Variants of an antibody Fv against an Acidithiobacillus DUF4325 protein

The target is a DUF4325 domain-containing protein from Acidithiobacillus: MTTSTGIFRVRMRSQFPMATRLNGMDAREYLLSMLREHDVVVLDFENSAPTPSFADECVGRLAQTLGFGSFKSRIRMANVPSPAKPLIKHVVMRRTREVAVP

The starting Fv, numbered sequentially along each chain, is: VH: QVQLQQSGPRLVRPSQTLSLTCAISGDSDSSSDYRWSWIRQSPSRGLEWLGRTFYYKKLSDDYAVSVKSRITVNPDTSRNQFTLQLNSVTPEDTALYYCARSSFELKNIIFAFQYWGQGTLVTVSS VL: QSALTQPASVSGSPGQSITISCTGTSSDIEEYDYISWYQQHPDKAPKVLLYEVSKRASGVSSRFSGSKSGNTASLTISGLQAEDQADYHCSSLVSSNQWVFGGGTKLTVL

This is the structural model for those sequences.
């Protein structure tokens, strides 16, 4: 089986404990490594919610590192439980800056 | 200014290997920031992406399903060029062949074929 | 068969706006966020106009704009000019890490 270099799916619940900042840091470093090898990375939450600290450290700081534009283009979310959607949006928006309108 | 210049034979016999080269001029050859593609065009199939290659820690490639068993795309960063090899050609491989480059910077990726070579019409016949 | 469907031809008069559609199948193009558009004059290589639905490539006139709705992306050319007469192609990355092209649309400026 050959590994695709275009779109890559990460099973977040299966691969990471989705709690604590330390585990969030580890997950972020893995995702950054995958973004060097793959065009688009899909974060499949498998209908499981991360804690706020994990979400901020993993997803929020990932968005900060990439910038909002590259984050929107290269990171896709799948199977995010409805209660977790506002959390993920919040940490991404908080860690990135919208371009100020004059 | 980045330019892609193609070279290679224009007539290939059936069952032989089609081999084309694309040389890049005008800019750096940064291997991890670019994706190198081949695309062909024919009246019956229109534009058809054939494959791409790039290097990050290792050589990586993606090929179109239709040609995956017959195709190789090889970068040569020391000579700032890359090649297409398509084995076991038939008359249905007659087409205008283009090389193309895409930018892949971590913070600024272009999901498109930004720079194109001039095209090489390859005829496959006996 | 192409995974992206374009009309074979469209036409318009100078100064008008025209729209070219690019419709994907639902199975392989789930979000259609990676649609790009190319202009090709006779005997020339394609030239990128737009990528990621609506982002203009460097040097491309603001007369060219893009949008999407559901499985259909659209290229709109406003203030149509004679030099806009060309073939137009859409392309997308699909979930199988393949790039696909539409069949192309011939624009005639009347």
């Amino acid at each position: 089986m050959t590994t695709s270099t275009g779109i890559f799916r990460v099973r977040m619940r299966s691969q990471f404990p989705m709690a604590t900042r330390l585990n969030g840091m580890d997950a972020r470093e893995y995702l950054l490594s995958m973004l060097r090898e793959h065009d688009v990375v899909v974060l499949d939450f498998e209908n499981s919610a991360p804690t706020p600290s994990f979400a901020d450290e993993c997803v929020g700081r990932l968005a900060q590192t990439l910038g909002f534009g590259s984050f929107k283009s290269r990171i896709r979310m799948a199977n995010v439980p409805s209660p977790a959607k506002p959390l993920i949006k919040h940490v991404v928006m908080r860690r990135t800056r919208e371009v100020a309108v004059p | 200014q980045v330019q892609l210049q193609q070279s290679g034979p224009r007539l290939v016999r059936p069952s032989q290997t089609l081999s084309l080269t694309c040389a890049i001029s005008g800019d750096s050859d940064s291997s991890s920031d670019y994706r190198w593609s081949w695309i062909r065009q024919s009246p019956s199939r229109g534009l058809e992406w054939l494959g791409r290659t790039f290097y990050y820690k290792k050589l990586s490639d993606d090929y179109a399903v239709s040609v995956k068993s017959r195709i190789t795309v090889n970068p040569d960063t020391s000579r700032n060029q890359f090649t297409l090899q398509l084995n076991s050609v038939t008359p249905e491989d007659t087409a205008l062949y283009y090389c193309a480059r895409s930018s892949f910077e971590l913070k600024n990726i272009i999901f498109a074929f930004q720079y194109w070579g001039q095209g090489t019409l390859v005829t496959v016949s006996s | 068969q192409s995974a992206l469907t374009q009309p074979a031809s469209v036409s318009g008069s100078p100064g008008q706006s025209i729209t070219i559609s690019c419709t994907g199948t639902s199975s392989d193009i789930e979000e259609y966020d990676y649609i790009s558009w190319y202009q090709q004059h006779p005997d020339k290589a394609p030239k990128v106009l737009l990528y990621e639905v609506s982002k203009r490539a460097s040097g491309v006139s603001s007369r060219f704009s893009g949008s999407k709705s559901g499985n259909t992306a659209s290229l709109t050319i406003s203030g149509l000019q004679a030099e806009d007469q060309a073939d137009y192609h859409c392309s997308s990355l699909v979930s199988s890490n393949q790039w696909v092209f539409g069949g192309g649309t011939k624009l005639t400026v009347l």

All structures and outcomes here are computed rather than measured, with each swap's effect inferred from a predicted interface.

Given L:leucine 93 to aspartate, the model expects far weaker binding than for the starting design, our first reference (H: and L: mark the binder's heavy and light chains, and target residues have no prefix). L:Leu93, in CDR-L3, rests against the target's Ile7. Aspartate would put a charge beside that hydrocarbon, probably at a cost in desolvation, and the variant has no reliable pose.

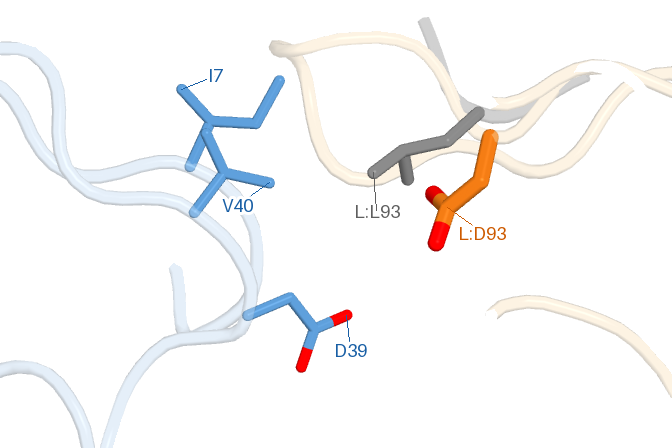
L:leucine 93 to aspartate, overlaid on the reference pose near Ile7, Asp39 and Val40, with the old side chain gray, the new one orange and target residues blue. Dashes in these pictures mark polar contacts in a single prediction; the discussion ignores those that don't recur across predictions.

For the variant with H:arginine 52 to glycine and L:tyrosine 34 to leucine, the predicted verdict is a greatly impaired binder. H:Arg52 in CDR-H2 forms a salt bridge with Asp39, while L:Tyr34 in CDR-L1 lies against Val40 and hydrogen bonds to Arg76 and the Ser73 backbone. Neither new side chain can make those polar contacts, but the model cannot place the variant, and the two effects are inseparable here.

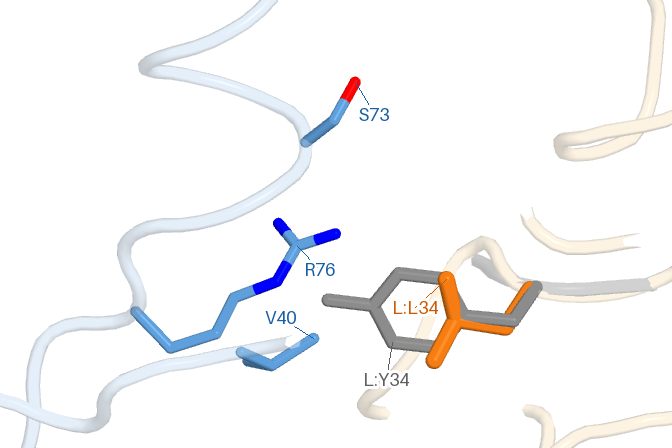
L:tyrosine 34 to leucine on the reference pose, with Val40, Ser73 and Arg76.

With L:tyrosine 34 to threonine introduced, predicted affinity holds about steady, and the reference stays. Threonine only grazes Val40 and gives up the tyrosine's hydrogen bonds, and L:Glu52 loses its bond to Ser73. The rest of CDR-L1 may compensate, since L:Tyr32 now meets Val40 and L:Asp33 pairs with Lys72.

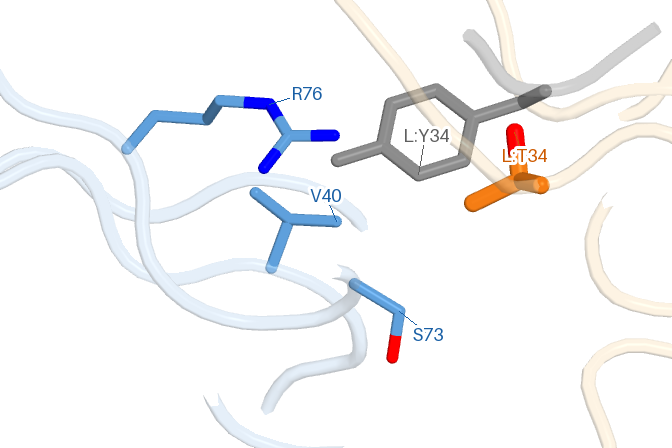
L:tyrosine 34 to threonine, beside Val40, Ser73 and Arg76.

Given H:tyrosine 56 to lysine and H:phenylalanine 111 to leucine, expected binding is greatly diminished. H:Tyr56 in CDR-H2 covers the helical Arg36 and Glu37, and H:Phe111 in CDR-H3 sits among Asp39, Val40, Ser73 and Arg74. No dependable pose emerges, plausibly because broad aromatic packing is lost at one or both sites.

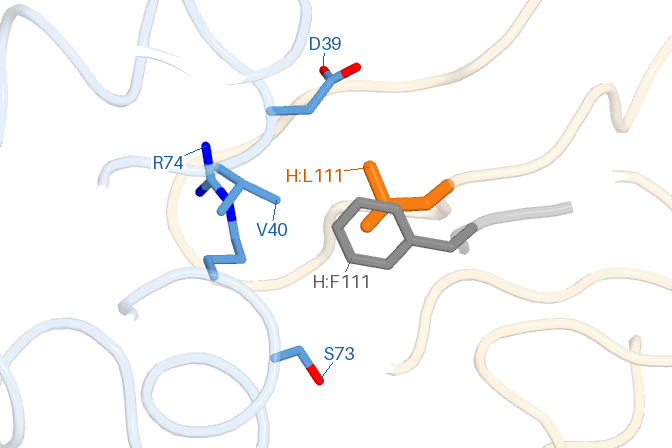
H:phenylalanine 111 to leucine, among Asp39, Val40, Ser73 and Arg74.

For H:phenylalanine 104 to lysine with L:glutamate 52 to leucine, the computed verdict is an impaired binder. The CDR-H3 ring lies across His38, Asp39 and Arg74, and the CDR-L2 glutamate hydrogen bonds to Ser73. Lysine would bring a like charge toward Arg74, and leucine cannot accept that bond. Either could hurt, though the variant's pose is uncertain.

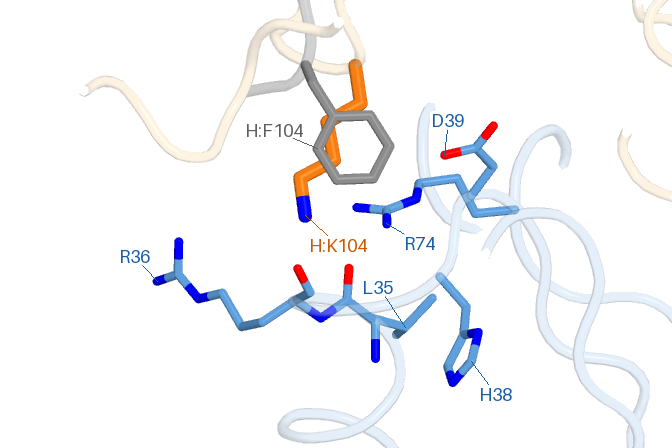
H:phenylalanine 104 to lysine on the reference pose, near His38, Asp39 and Arg74.

With H:phenylalanine 54 to valine and L:glutamate 31 to arginine introduced, predicted affinity falls steeply. In the reference, H:Phe54 of CDR-H2 leans on Glu37 and L:Glu31 of CDR-L1 pairs with Arg76. The model finds no convincing pose, so lost packing and repulsion between arginines remain only candidate explanations.

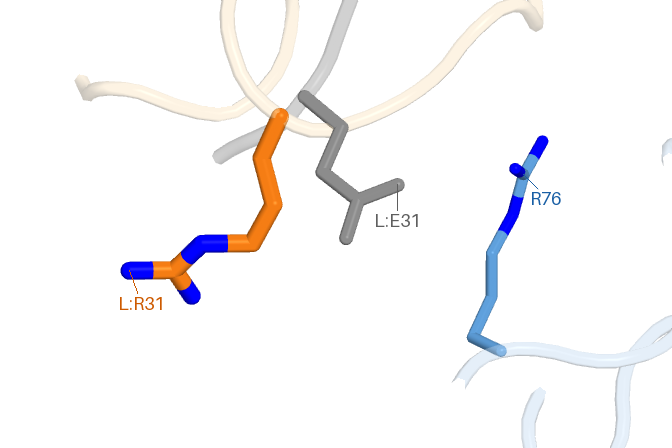
L:glutamate 31 to arginine on the reference pose, next to Arg76.

Given L:tyrosine 34 to phenylalanine, the model expects essentially unaltered binding, so tyrosine is kept. The ring still meets Val40, the hydroxyl's hydrogen bonds disappear, and L:Tyr32 again joins in on Val40. Taken with the threonine variant, this suggests that those bonds are dispensable in the starting design.

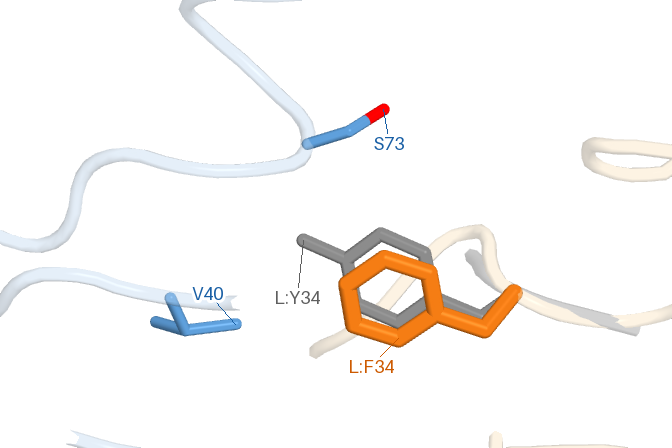
L:tyrosine 34 to phenylalanine near Val40 and Ser73, with the old binder overlaid on the new pose.

For H:serine 103 to threonine with H:isoleucine 109 to valine, the predicted verdict is an improved binder, and it becomes the reference. Both sit in CDR-H3. Neither residue at H:103 touches the target consistently, while valine keeps the isoleucine's contact with Arg74 and lets go of Asp39. Nearby, H:Lys107 gains a hydrogen bond to the Thr65 backbone. The loop may settle better, but neither swap can take the credit alone.

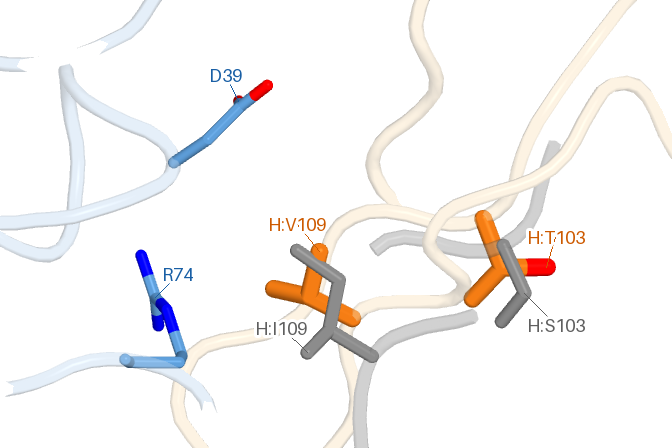
H:isoleucine 109 to valine and H:serine 103 to threonine, with Asp39 and Arg74.

With H:glutamate 105 to alanine and L:serine 95 to arginine introduced, modelled affinity falls. Before and after, the CDR-H3 position only brushes Arg74 and the CDR-L3 position only brushes Ile7, so their contacts explain little. The bond from H:Lys107 to Thr65 is lost, which may reflect an indirect effect.

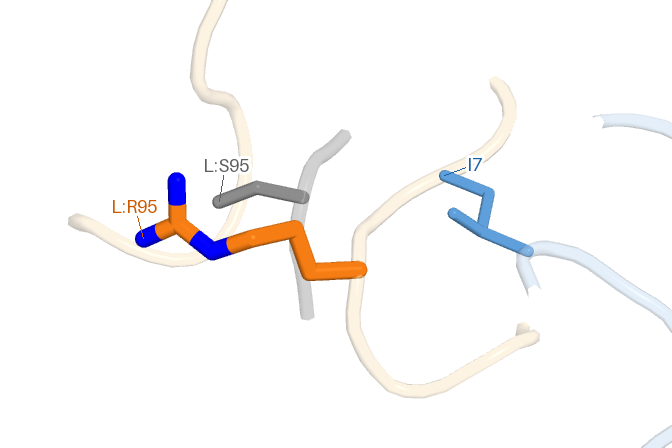
L:serine 95 to arginine, beside Ile7.

Given H:phenylalanine 104 to alanine and L:asparagine 97 to tryptophan, the model expects much weaker binding. H:Phe104 now spans Arg36, His38, Asp39 and Arg74, while L:Asn97 in CDR-L3 fits against Gly6 and hydrogen bonds to Ser4 and the Ile7 backbone. Alanine probably leaves a gap, and tryptophan may crowd a close polar fit, but there is no trustworthy pose to check.

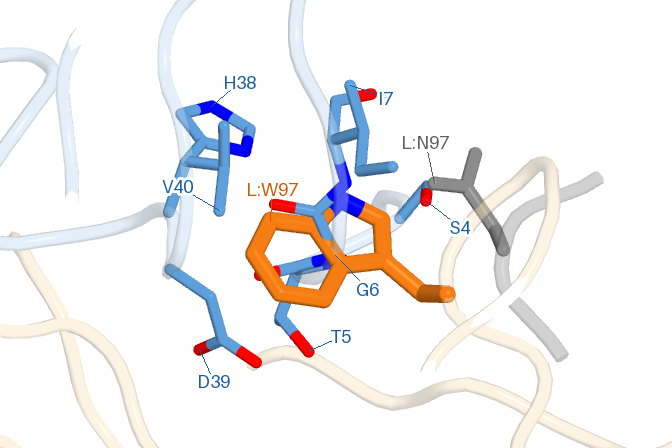
L:asparagine 97 to tryptophan on the reference pose, near Ser4, Thr5, Gly6 and Ile7.

For H:leucine 59 to isoleucine with L:leucine 93 to valine, the computed verdict is a weaker binder. In CDR-H2, a faint contact with Thr2 disappears. The shorter L:Val93 loses the packing against Ile7 and merely skims Asp39, and H:Lys107 again releases Thr65. Reach may therefore matter at L:93, although this pair does not isolate it.

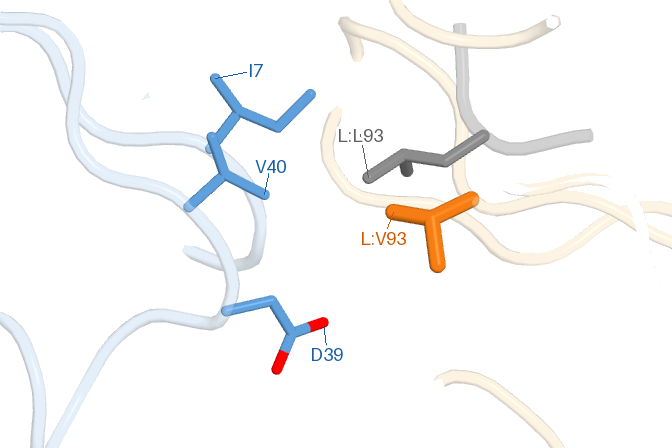
L:leucine 93 to valine, with Ile7, Asp39 and Val40.

With L:tyrosine 34 to arginine introduced, predicted affinity drops sharply. Arginine makes only glancing contact with Ile7 and Val40 and keeps none of the tyrosine's hydrogen bonds. L:Asp33 also loses its salt bridge to Arg76, and L:Glu52 its bond to Ser73. Since threonine and phenylalanine are tolerated in the earlier reference, the likely trouble is a long, positive side chain near Arg76.

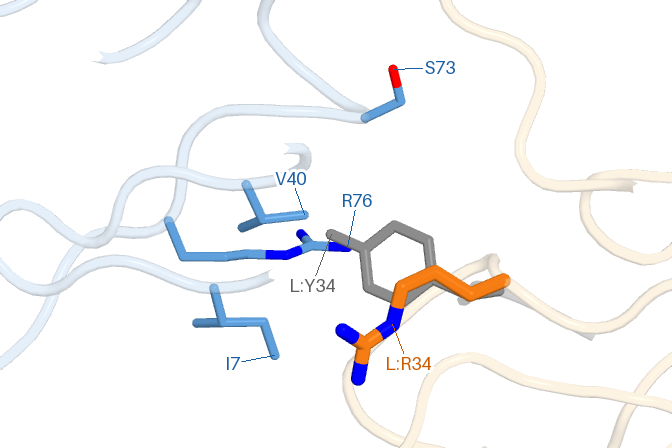
L:tyrosine 34 to arginine, among Ile7, Val40, Ser73 and Arg76.

Given H:aspartate 29 to valine and H:serine 102 to arginine, expected binding improves, and both swaps enter the reference. H:29, in CDR-H1, has no lasting target contact in either form. H:Ser102 in CDR-H3 has none either, but arginine reaches Asp39 and forms a salt bridge. The pose shifts, and H:Arg52 gives up its own bridge to that carboxylate. Asp39 may be better served from CDR-H3, though the valine could contribute too.

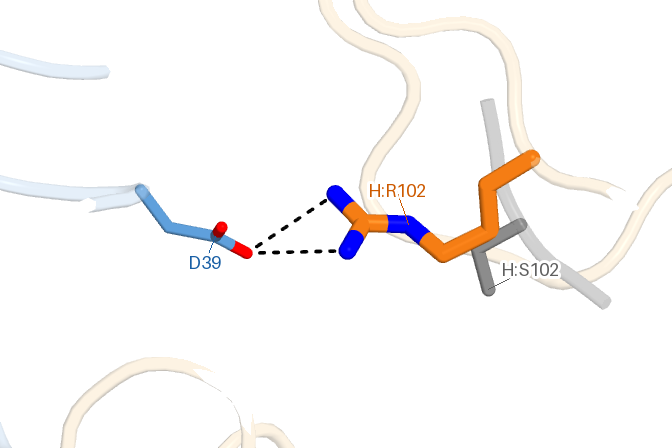
H:serine 102 to arginine, with Asp39.

For H:arginine 102 to glutamate, the predicted verdict is a severely impaired binder. The swap replaces the partner of Asp39 with a like charge, and the model no longer settles on a pose. This supports a role for the salt bridge, though its loss cannot be separated from added repulsion.

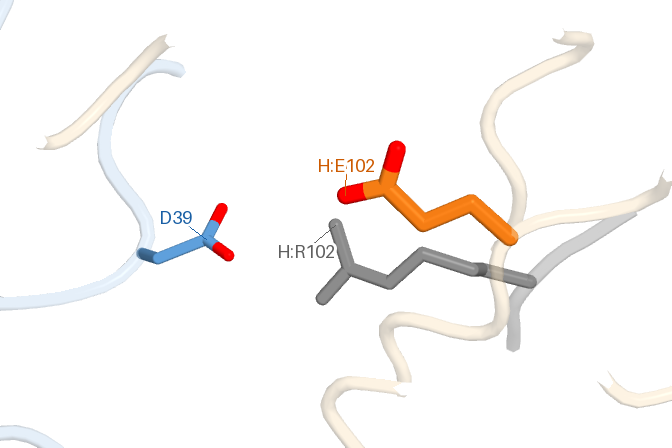
H:arginine 102 to glutamate on the reference pose, with Asp39.

With L:glutamate 31 to phenylalanine and L:aspartate 33 to glycine introduced, predicted affinity rises, and this variant becomes the reference. These CDR-L1 acids pair with Arg76 in the starting design but by now hardly reach it, so there is presumably little to lose. Neither replacement makes a persistent contact in this variant, which leaves the gain unexplained.

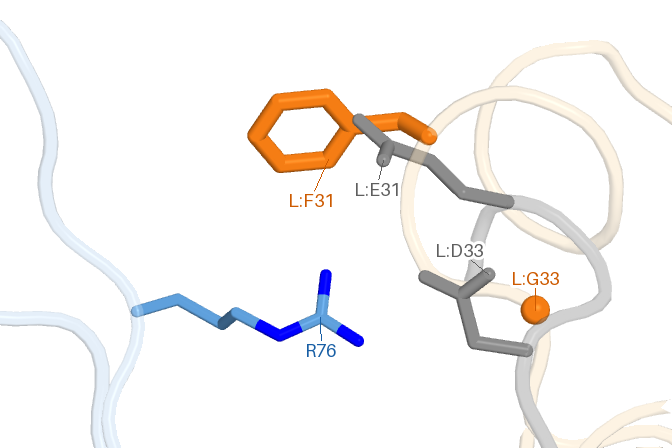
L:glutamate 31 to phenylalanine and L:aspartate 33 to glycine, with Arg76.

Given L:serine 96 to glycine, the model expects diminished binding. This CDR-L3 serine hydrogen bonds to His38, whereas glycine makes a main-chain bond with the Gly6 backbone. The exchange appears to be a poor one, perhaps also because glycine loosens the loop.

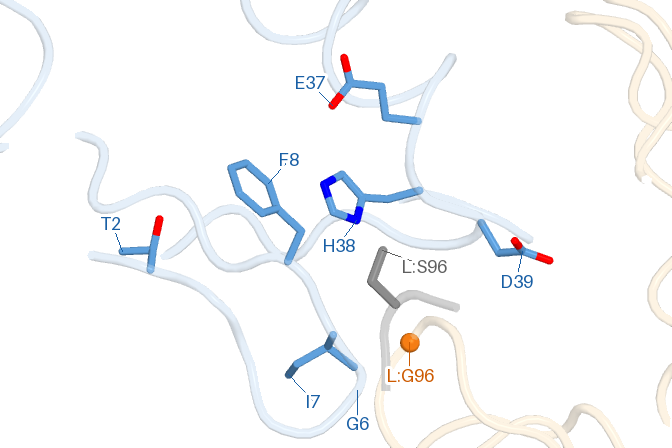
L:serine 96 to glycine, near Gly6, Ile7 and His38.

For H:arginine 52 to tyrosine, the computed verdict is a stronger binder, and the swap is carried forward. With H:Arg102 serving Asp39, H:Arg52 is left bonding to the Glu37 backbone. Tyrosine bonds to the Ser4 backbone instead, and the pose shifts, bringing H:Phe54 onto Ser4, H:Tyr56 onto Glu37 and H:Lys58 onto Thr2. This broader CDR-H2 contact seems to outweigh the loss of a backbone bond from H:Leu106 to Ser70.

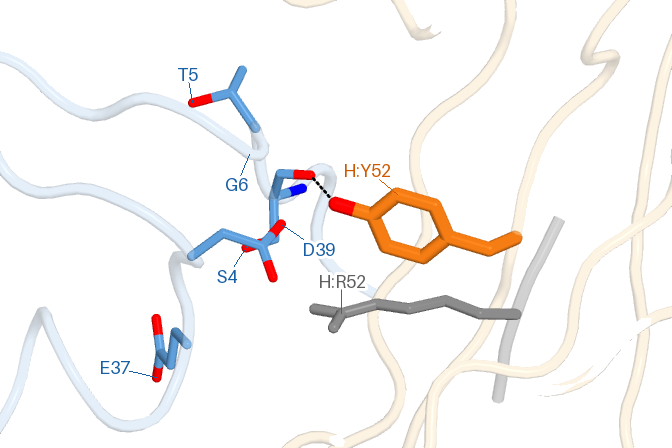
H:arginine 52 to tyrosine, with Ser4, Glu37 and Asp39.

With H:arginine 35 to tyrosine and L:asparagine 97 to aspartate introduced, predicted affinity falls a long way. H:Arg35 in CDR-H1 only skirts Arg36 and Glu37, whereas L:Asn97 lies against Thr5 and Ile7 and bonds to the backbone of Gly6 and Ile7. Aspartate lacks the amide's hydrogen bond donor, a plausible cause, but the pose is unresolved and the tyrosine may also be responsible.

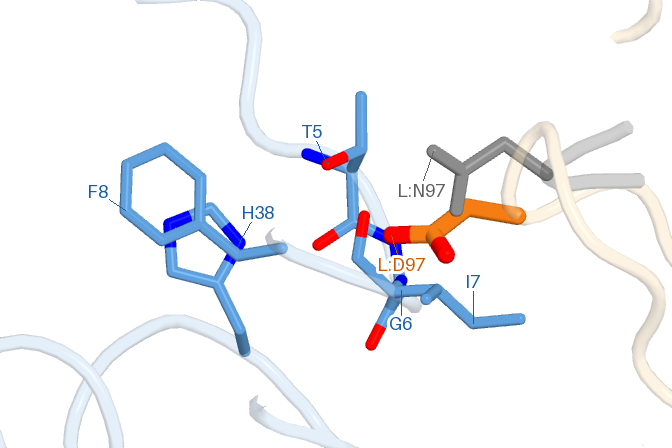
L:asparagine 97 to aspartate on the reference pose, near Thr5, Gly6 and Ile7.

The best design overall carries H:Val29, H:Tyr52, H:Arg102, H:Thr103, H:Val109, L:Phe31 and L:Gly33. It is predicted to bind far better than the start, with a confidently modelled interface. Its sequence is: VH: QVQLQQSGPRLVRPSQTLSLTCAISGDSVSSSDYRWSWIRQSPSRGLEWLGYTFYYKKLSDDYAVSVKSRITVNPDTSRNQFTLQLNSVTPEDTALYYCARRTFELKNVIFAFQYWGQGTLVTVSS VL: QSALTQPASVSGSPGQSITISCTGTSSDIEFYGYISWYQQHPDKAPKVLLYEVSKRASGVSSRFSGSKSGNTASLTISGLQAEDQADYHCSSLVSSNQWVFGGGTKLTVL

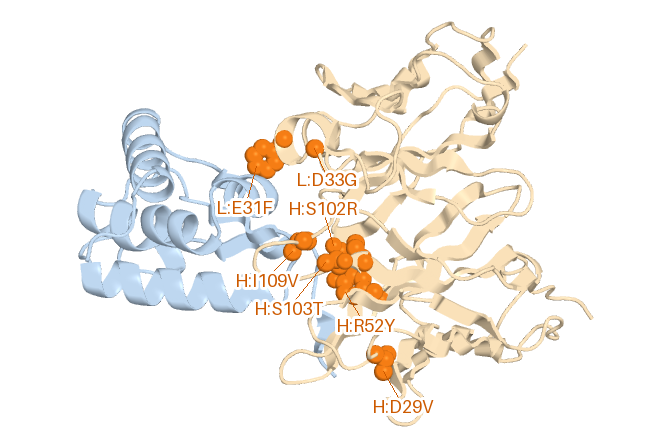
The whole final complex, with the target pale blue, the binder pale orange and side chains that differ from the start as orange spheres.

Against this target, the predictions favor a positive partner for Asp39, here H:Arg102, surrounded by aromatic and aliphatic packing. H:Phe104 covers Arg36 through Asp39 and Arg74, H:Phe111 covers Asp39 and Val40, H:Leu106 reaches Leu35 and Leu66, and H:Val109 meets Arg74. H:Phe54 and H:Tyr56 add rings around Glu37. The case for keeping these rings rests on their contacts and on paired swaps.

Along the target's N-terminal stretch, they favor hydrogen bonds to exposed backbone. These come from the amide of L:Asn97, from the main chain of H:Leu59 and H:Asp61, and from tyrosine at H:52 once Asp39 has another partner. They also favor a leucine at L:93 against Ile7, and serine over glycine at L:96.

Near Arg76 the predictions are more permissive. L:34 accepts neutral tyrosine, phenylalanine or threonine in the starting design, and the acids at L:31 and L:33 can go once their salt bridges have faded. What the predictions most clearly disfavor is misplaced charge: an acid at L:93 beside Ile7, an acid at H:102 facing Asp39, or an arginine at L:34 near Arg76.